Side-chain swaps in a nanobody against a DUF3263 protein

The target is a DUF3263 domain-containing protein from Actinomycetes: MLSAQDRAALDLEARFWHFAGTKEMAIRRELGESPIRHYQRVVRLLGDPEAIAYAPMTCARLRAVLERRQRRVA

The starting binder is this nanobody, numbered sequentially along its chain, as is the target: DVQLVESGGGVVQPGGSLRLSCVASGYLVNLLAVGWYRQAPGKEREKVAHIFRSGSTGYADSAKGRFTISRDESKNTVYLQMNSLRPEDTAAYYCRAVDIFSPDDYWGQGTLVTVSS

Co-folded model of the target and the binder:
């Protein structure tokens, strides 16, 4: 079941962010939670069929970006 | 910001074993991709092993079969178990973390490994 907080987190991620610091301030201000708790939520949501159905383009983009970033250690 | 502290280095005889630790602070290790790298004097830094957020791992050819990278989320730590050590493994060993939610990279200060008689 997708909560209001879950939908708000995905909606925030759907926006374009040029800088991590600016996004993290928005997470605190708009979502009322720490960036780390938000990121834990996002990771859970990327594996949730209801989240994928709610925001398919956002979830696909996030998976691609996160996978690309982690390849930097390979 | 993520801070990484390596430990576990030391002097060991050929054929010996060491376990290196990379303790993360300021972030959760399960939101990071982490790699171990090494640099011997006069040489370029090279990758040894990596572990992705998912737990998927990879190794350099020089490390395969001898080294194992692992993660313990309860201790916010990534390990490198090094077995069958050889003199050519002598180097400073560094952990590197990549935050999967930003473009930032972080490096530890390193821990020295010396394999000699």
């Amino acid at each position: 079941m997708l909560s209001a907080q879950d939908r708000a987190a995905l909606d925030l991620e759907a926006r374009f962010w040029h800088f991590a610091g600016t996004k993290e301030m928005a997470i605190r201000r708009e979502l009322g939670e720490s960036p780390i708790r938000h990121y834990q939520r996002v990771v859970r949501l990327l594996g949730d069929p209801e989240a994928i159905a709610y925001a398919p383009m956002t979830c696909a983009r996030l998976r691609a970006v996160l996978e690309r970033r982690q390849r930097r250690v390979a | 910001d993520v801070q990484l502290v390596e430990s576990g280095g030391g002097v060991v005889q050929p054929g010996g074993s060491l376990r290196l630790s990379c303790v993360a602070s300021g972030y959760l290790v399960n939101l990071l991709a982490v790699g171990w790298y090494r640099q011997a004097p006069g040489k370029e830094r090279e990758k040894v092993a990596h572990i992705f957020r998912s737990g998927s791992t990879g190794y350099a050819d020089s490390a395969k079969g001898r080294f194992t990278i692992s993660r313990d989320e309860s201790k916010n730590t990534v390990y490198l178990q090094m077995n069958s050590l050889r003199p050519e493994d002598t180097a400073a060993y560094y952990c590197r973390a990549v935050d999967i939610f930003s473009p930032d990279d972080y490096w530890g200060q390193g821990t020295l490994v010396t394999v000699s008689s």

All structures and binding effects described here are computed predictions, not measurements.

1. The swap D99N replaces an aspartate in the binder's CDR3 that only grazes target R69. Predicted affinity increases, and this variant becomes the running best. The asparagine keeps nearly the same shape without the negative charge, and its contact with R69 is just as faint, so the contacts do not explain the gain.

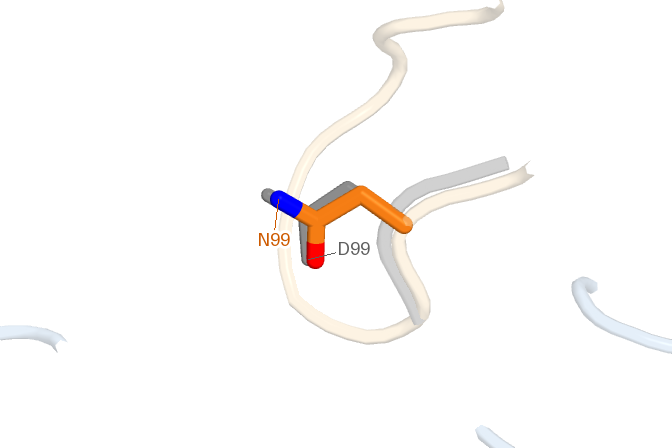
The D99N swap, with no target residue near enough to draw; in the close-ups, old side chains are gray, new ones orange and target residues blue. Each close-up shows one of several predicted models, with close polar atoms joined by dashes; only those that persist from model to model count as bonds in the text.

2. Two swaps in CDR2 come together, R53Y and S56R. Binder R53 rests against target V43 and makes a backbone hydrogen bond to target Q70, while S56 has no lasting contact. Predicted affinity increases greatly, and both swaps join the running best. Y53 keeps the old contacts and also packs against target L66 and Q70, and R56 forms a salt bridge with target E67. A ring plausibly suits the nonpolar patch better than a charged group, but either swap could supply the gain.

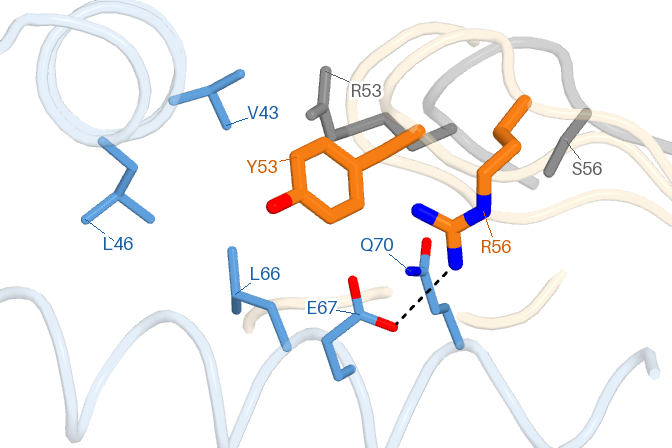
R53Y and S56R, with target V43, L46, L66, E67 and Q70.

3. This trial pairs A33F in CDR1 with F52W in CDR2. Both original residues lie against target Q70 and V73, and F52 also reaches target A74. The result is a large decrease in predicted affinity. No reliable bound arrangement emerges. Enlarging two side chains that face the same spot may overcrowd it, though their effects cannot be separated.

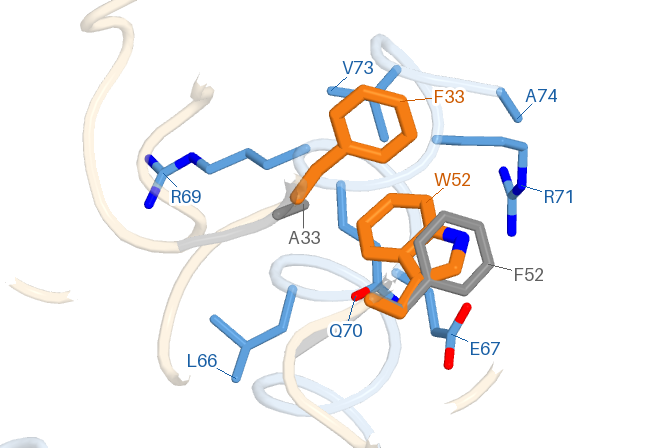
A33F and F52W laid onto the earlier design's pose, with target L66, E67, R69, Q70, R71, V73 and A74.

4. F101I changes a CDR3 ring that nestles among target Y39, V42, V43 and L66, while its backbone hydrogen-bonds to target R69. Predicted affinity decreases sharply. Isoleucine keeps the hydrogen bond but packs only against Y39, and the salt bridge from binder R56 to target E67 disappears too. Being hydrophobic seems insufficient here: a shorter, branched side chain probably cannot span the patch.

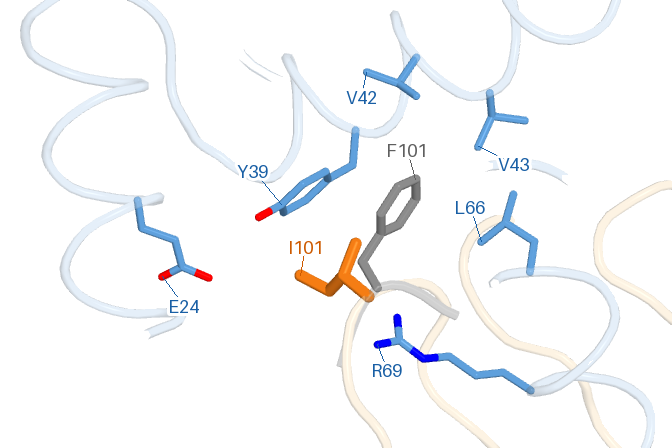
F101I, with target E24, Y39, V42, V43, L66 and R69.

5. A33V adds two methyl groups to the binder alanine that sits against target Q70 and V73. Predicted affinity decreases by a wide margin. Valine touches the same two residues, but binder F52 loses its packing against V73. The likely reading, which also fits trial 3, is that position 33 has little spare room and extra bulk disturbs its neighbours.

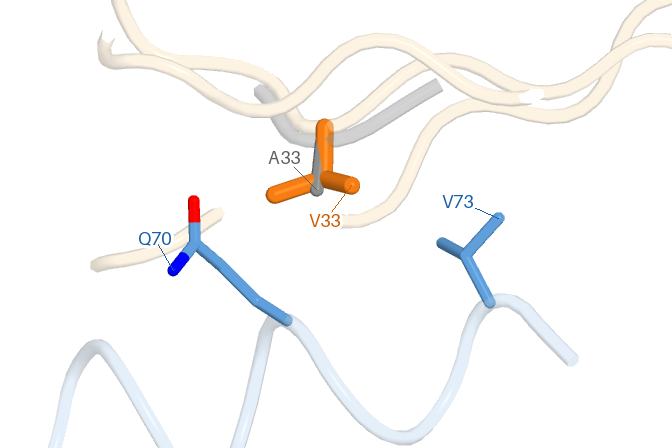
A33V, with target Q70 and V73.

6. The swaps are F52V and, in CDR3, D105P. Binder F52 covers target Q70, V73 and A74, and D105 both leans on target R72 and forms a salt bridge with it. Together they cause a steep decrease in predicted affinity, and the complex cannot be modelled with confidence. Losing the ring, losing the charge or constraining the loop with proline could each be responsible.

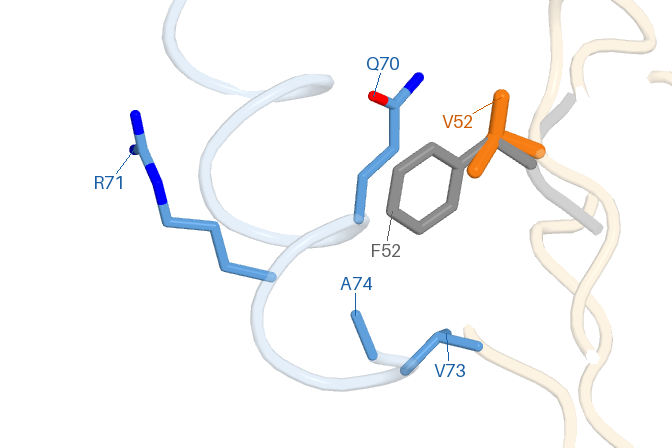
F52V, with target Q70, V73 and A74, as well as R71.

7. F101H puts histidine in place of the binder phenylalanine that contacts target Y39, V42, V43 and L66. Predicted affinity decreases strongly. Like isoleucine, histidine retains only the Y39 packing and the backbone hydrogen bond to target R69. Binder I100 picks up a contact with V43, evidently without making up the loss. The two single swaps suggest that this site needs both the reach and the nonpolar face of phenylalanine.

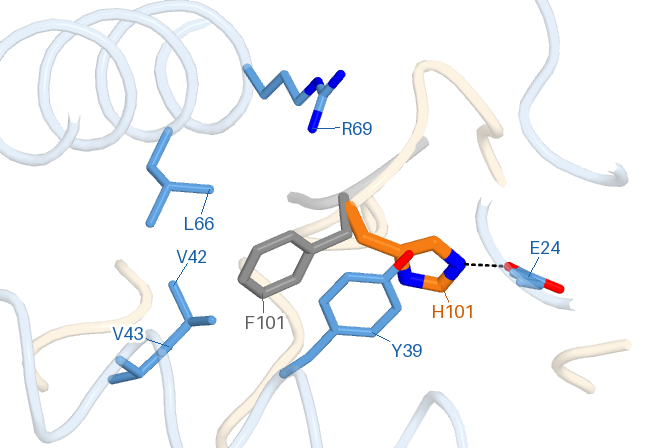
F101H, with target E24, Y39, V42, V43, L66 and R69.

8. This trial combines Y53Q, R56K and F101I. In the running best, Y53 and F101 share target V43 and L66, and R56 pairs with target E67. There is a large decrease in predicted affinity. Q53 keeps only its backbone hydrogen bond to target Q70, K56 finds no stable partner despite its charge, and I101 again loses most of its packing. F101I is very costly alone, so the cost of the other two swaps remains unknown.

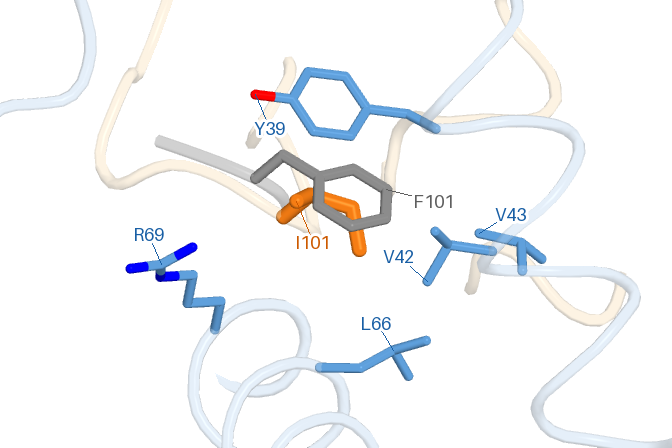
F101I, with target Y39, V42, V43, L66 and R69.

9. Each CDR receives one swap: G26Y, S54D and V98A. Binder G26 and S54 have no persistent target contact, while V98 lies against target R69 and V73. Predicted affinity increases, and all three enter the running best. Y26 only brushes target I36, and D54 only brushes target Q70. A98 now packs against target R72, as does binder R96, and the backbones of binder N99 and S102 gain hydrogen bonds to it. The smaller residue at 98 may let CDR3 settle around this arginine, but the trial does not isolate that effect.

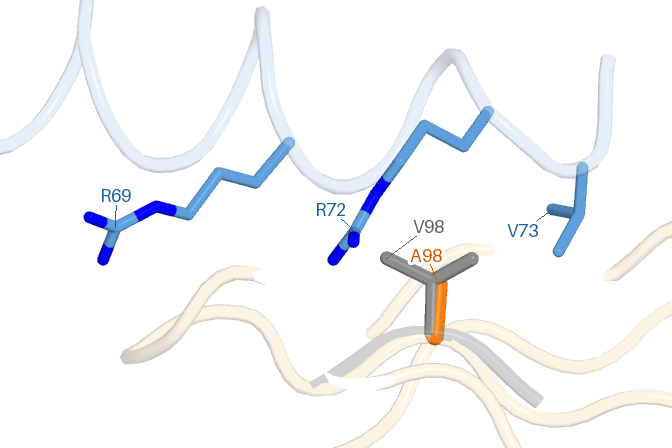
V98A, with target R69, R72 and V73.

10. A98G removes the binder methyl group that touches target R72. Predicted affinity decreases, so alanine stays. Glycine makes only glancing contact with target R72 and V73. Binder R96 also stops packing against R72, and P103 loses its backbone hydrogen bond to it. The methyl probably fills a small space and steadies the loop, whereas glycine leaves a gap and adds flexibility.

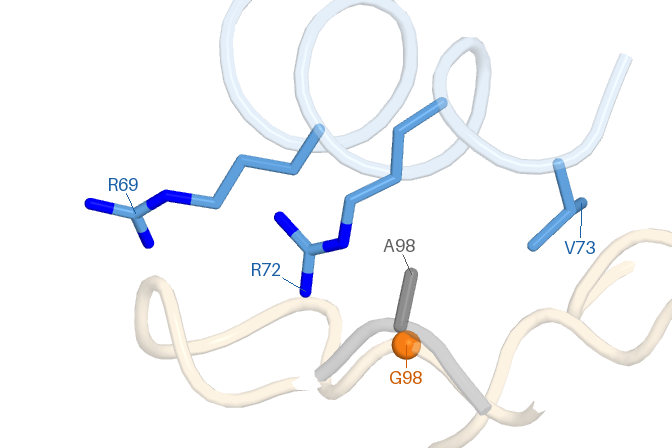
A98G, with target R69, R72 and V73.

11. H50W enlarges a CDR2 residue that lies against V73 and A74, at the end of the target sequence. Predicted affinity is essentially unchanged, and the running best keeps histidine. Tryptophan contacts the same pair, and K47 in the binder's framework gains a hydrogen bond to the backbone of A74. There seems to be room for a larger ring here, but no clear benefit from it.

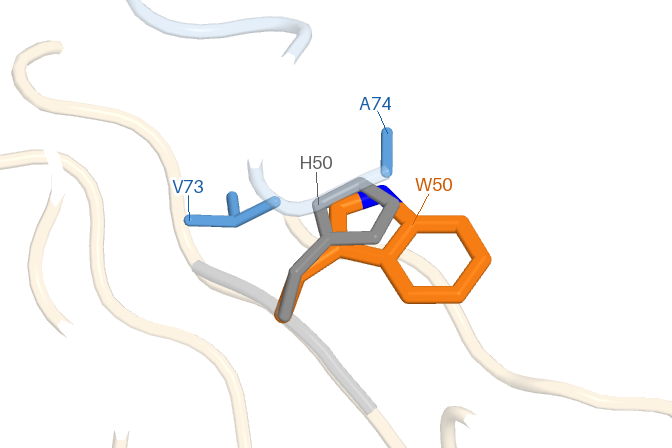
H50W, with target V73 and A74.

12. V34T and G35Y alter adjacent CDR1 residues, each of which just grazes target V73. Predicted affinity decreases substantially. T34 has no lasting contact, while Y35 packs against target V73 and A74 and hydrogen-bonds to the backbone of target Q70. However, binder H50 loses both V73 and A74, and binder A33 loses V73. The tyrosine may be displacing existing contacts, or the polar threonine may unsettle the nanobody. New contacts need not add up to a better interface.

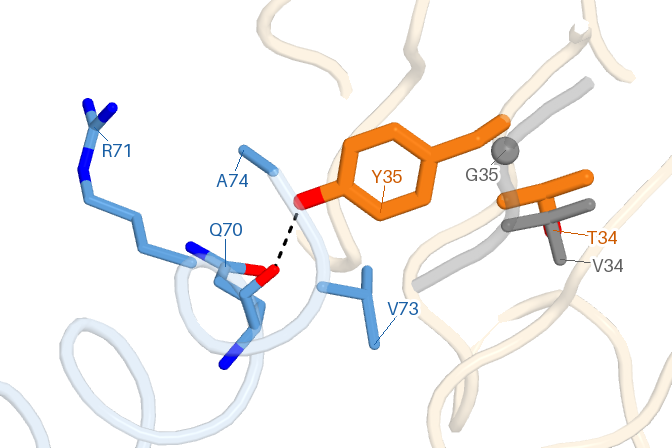
V34T and G35Y, with target Q70, R71, V73 and A74.

13. Y26G restores the starting glycine in place of a binder tyrosine that brushes target I36. Predicted affinity holds about steady, and Y26 remains in the running best. Glycine has a similarly faint contact with I36, and the backbone hydrogen bond from binder S102 to target R72 vanishes at no evident cost. The gain in trial 9 therefore probably comes from S54D, V98A or both.

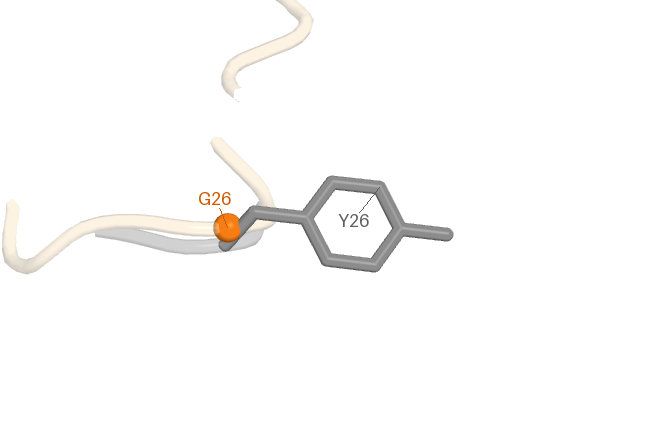
Y26G, with no target residue near enough to draw.

14. F52Y is paired with N99V. Binder F52 sits against target Q70, V73 and A74, and the backbone of N99 hydrogen-bonds to target R72. A large decrease in predicted affinity follows, with no dependable model of the complex. The added hydroxyl may not fit, or branched valine may reshape CDR3. All three replacements of F52 fare badly, but each comes with another swap, so the case for phenylalanine is only suggestive.

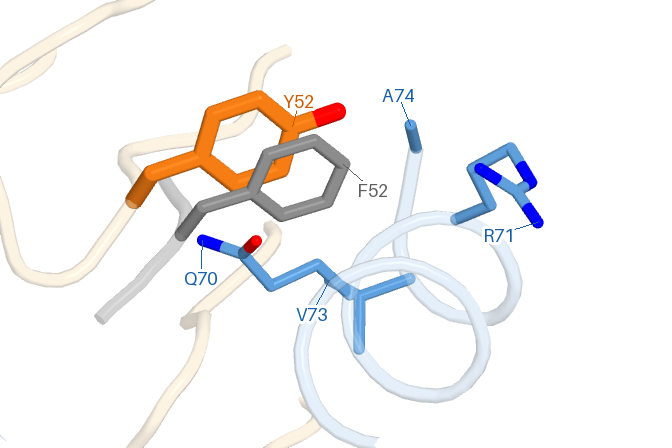
F52Y, with target Q70, R71, V73 and A74.

15. The swaps are Y27P, Y53H and R56Y. Binder Y27 touches target I36, Y53 spans target V43, L66 and Q70, and R56 makes the salt bridge to target E67. Predicted affinity decreases markedly. P27 still touches I36, but H53 keeps only L66 and Y56 has no steady partner. In the binder's CDR3, I100 loses its hydrogen bond to target R69 and F101 loses L66. Weakened CDR2 contacts are a plausible cause, although the proline may also contribute.

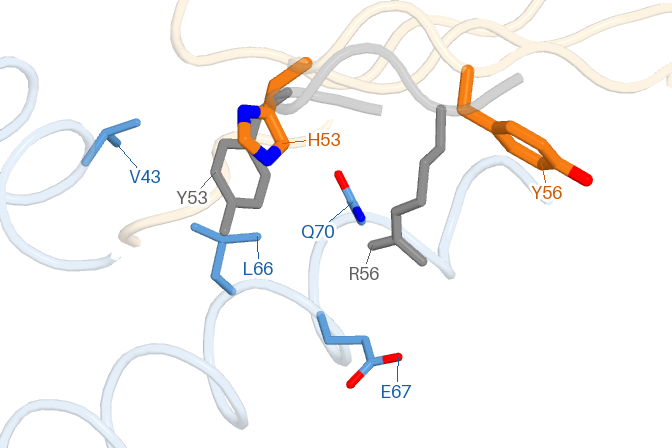
Y53H and R56Y, with target V43, L66, E67 and Q70.

16. V34K introduces a positive charge at a binder position that scarcely touches target V73. Predicted affinity decreases greatly. The lysine is just as marginal a contact, yet the salt bridge between binder D105 and target R72 is lost. In nanobodies this position usually points into the core, so a polar or charged residue may disturb the support for the loops. That inference also fits V34T in trial 12.

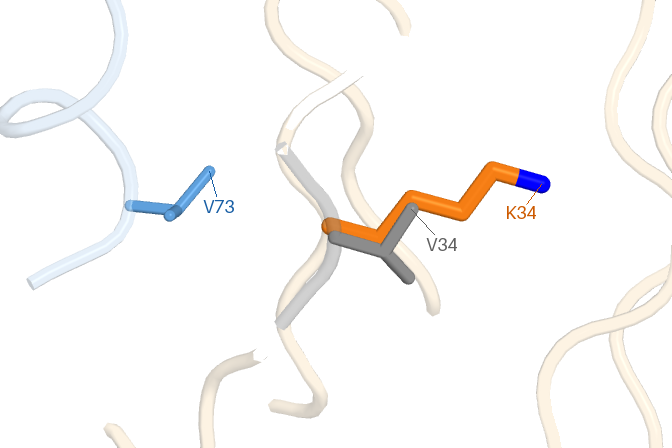
V34K, with target V73.

17. This trial brings together L31T, H50W and Y53N. Binder L31 contacts target Y39 and Q40, H50 contacts target V73 and A74, and Y53 covers target V43, L66 and Q70. The decrease in predicted affinity is large, and the binder has no convincing placement on the target. Since H50W alone makes little difference, suspicion falls on the other two swaps, both of which trade nonpolar surface for a small polar group.

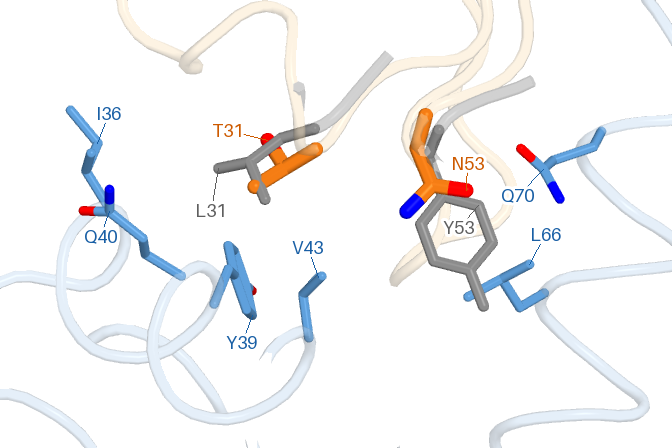
L31T and Y53N, with target I36, Y39, Q40, V43, L66 and Q70.

18. A98G is combined with F101Y. Binder A98 rests on target R72, and F101 sits among target Y39, V42, V43 and L66. Predicted affinity decreases steeply. G98 again makes only faint contact, Y101 keeps three of its packing partners but loses V43, and binder D105 loses its salt bridge to R72. The drop exceeds that for A98G alone, which suggests that a hydroxyl suits the nonpolar patch poorly, at least alongside G98.

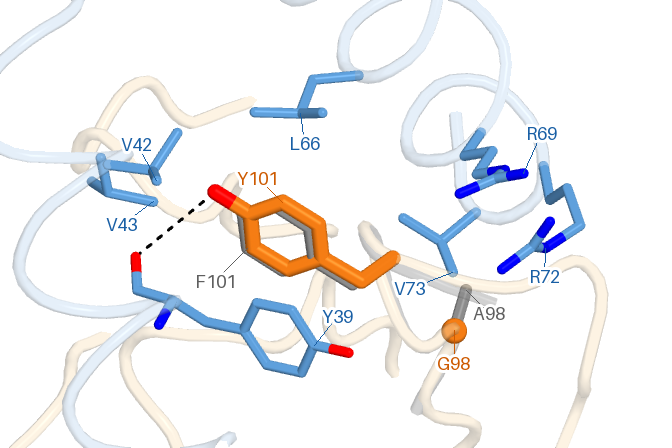
A98G and F101Y, with target Y39, V42, V43, L66, R69, R72 and V73.

19. Y27W and D105E each enlarge a side chain while keeping its general chemistry. Binder Y27 packs against target I36, and D105 pairs with target R72. Predicted affinity decreases heavily. W27 leaves I36 to binder Y26 and only skims target Q40. E105 makes no stable contact, and binder R96 and N99 each lose an interaction with R72. The salt bridge may depend on length as well as charge, but neither swap is tested alone.

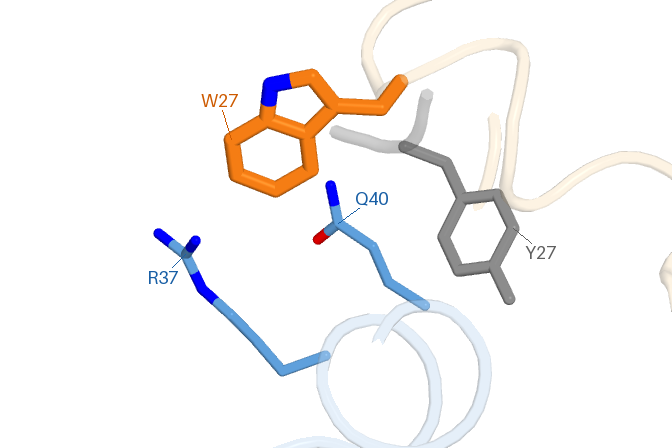
Y27W, with the old binder laid onto the new pose and target R37 and Q40 drawn.

The best design overall is the one from trial 9, carrying G26Y, R53Y, S54D, S56R, V98A and D99N. Its modelled interface is confident, and its predicted affinity is far higher than that of the starting binder.

Its sequence is: DVQLVESGGGVVQPGGSLRLSCVASYYLVNLLAVGWYRQAPGKEREKVAHIFYDGRTGYADSAKGRFTISRDESKNTVYLQMNSLRPEDTAAYYCRAANIFSPDDYWGQGTLVTVSS

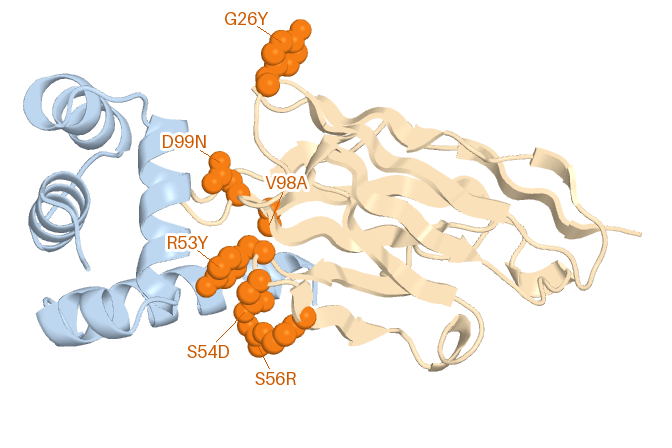
The whole final complex, with the target in pale blue, the binder in pale orange and the side chains that differ from the start as orange spheres.

The predictions favor a binder that covers the target's helical patch of Y39, V42, V43 and L66 with broad rings. Phenylalanine at binder position 101 has the firmest support. Tyrosine at 53 and an arginine at 56 that reaches target E67 are favored as a pair. Binder Y27, L28 and L31 extend the modelled interface over target I36, Y39 and Q40.

Around target R69 and R72, the predictions favor a close-fitting CDR3 that offers backbone hydrogen bonds, with alanine at 98, asparagine at 99 and, less certainly, aspartate at 105 for the salt bridge. Near target Q70, V73 and A74, they favor a small alanine at binder position 33 and probably phenylalanine at 52. Position 50 accepts histidine or tryptophan, and position 26 tyrosine or glycine.

They disfavor shorter or more polar side chains at binder position 101, added bulk at 33 and probably 35, glycine at 98, and a charge in place of the valine at 34.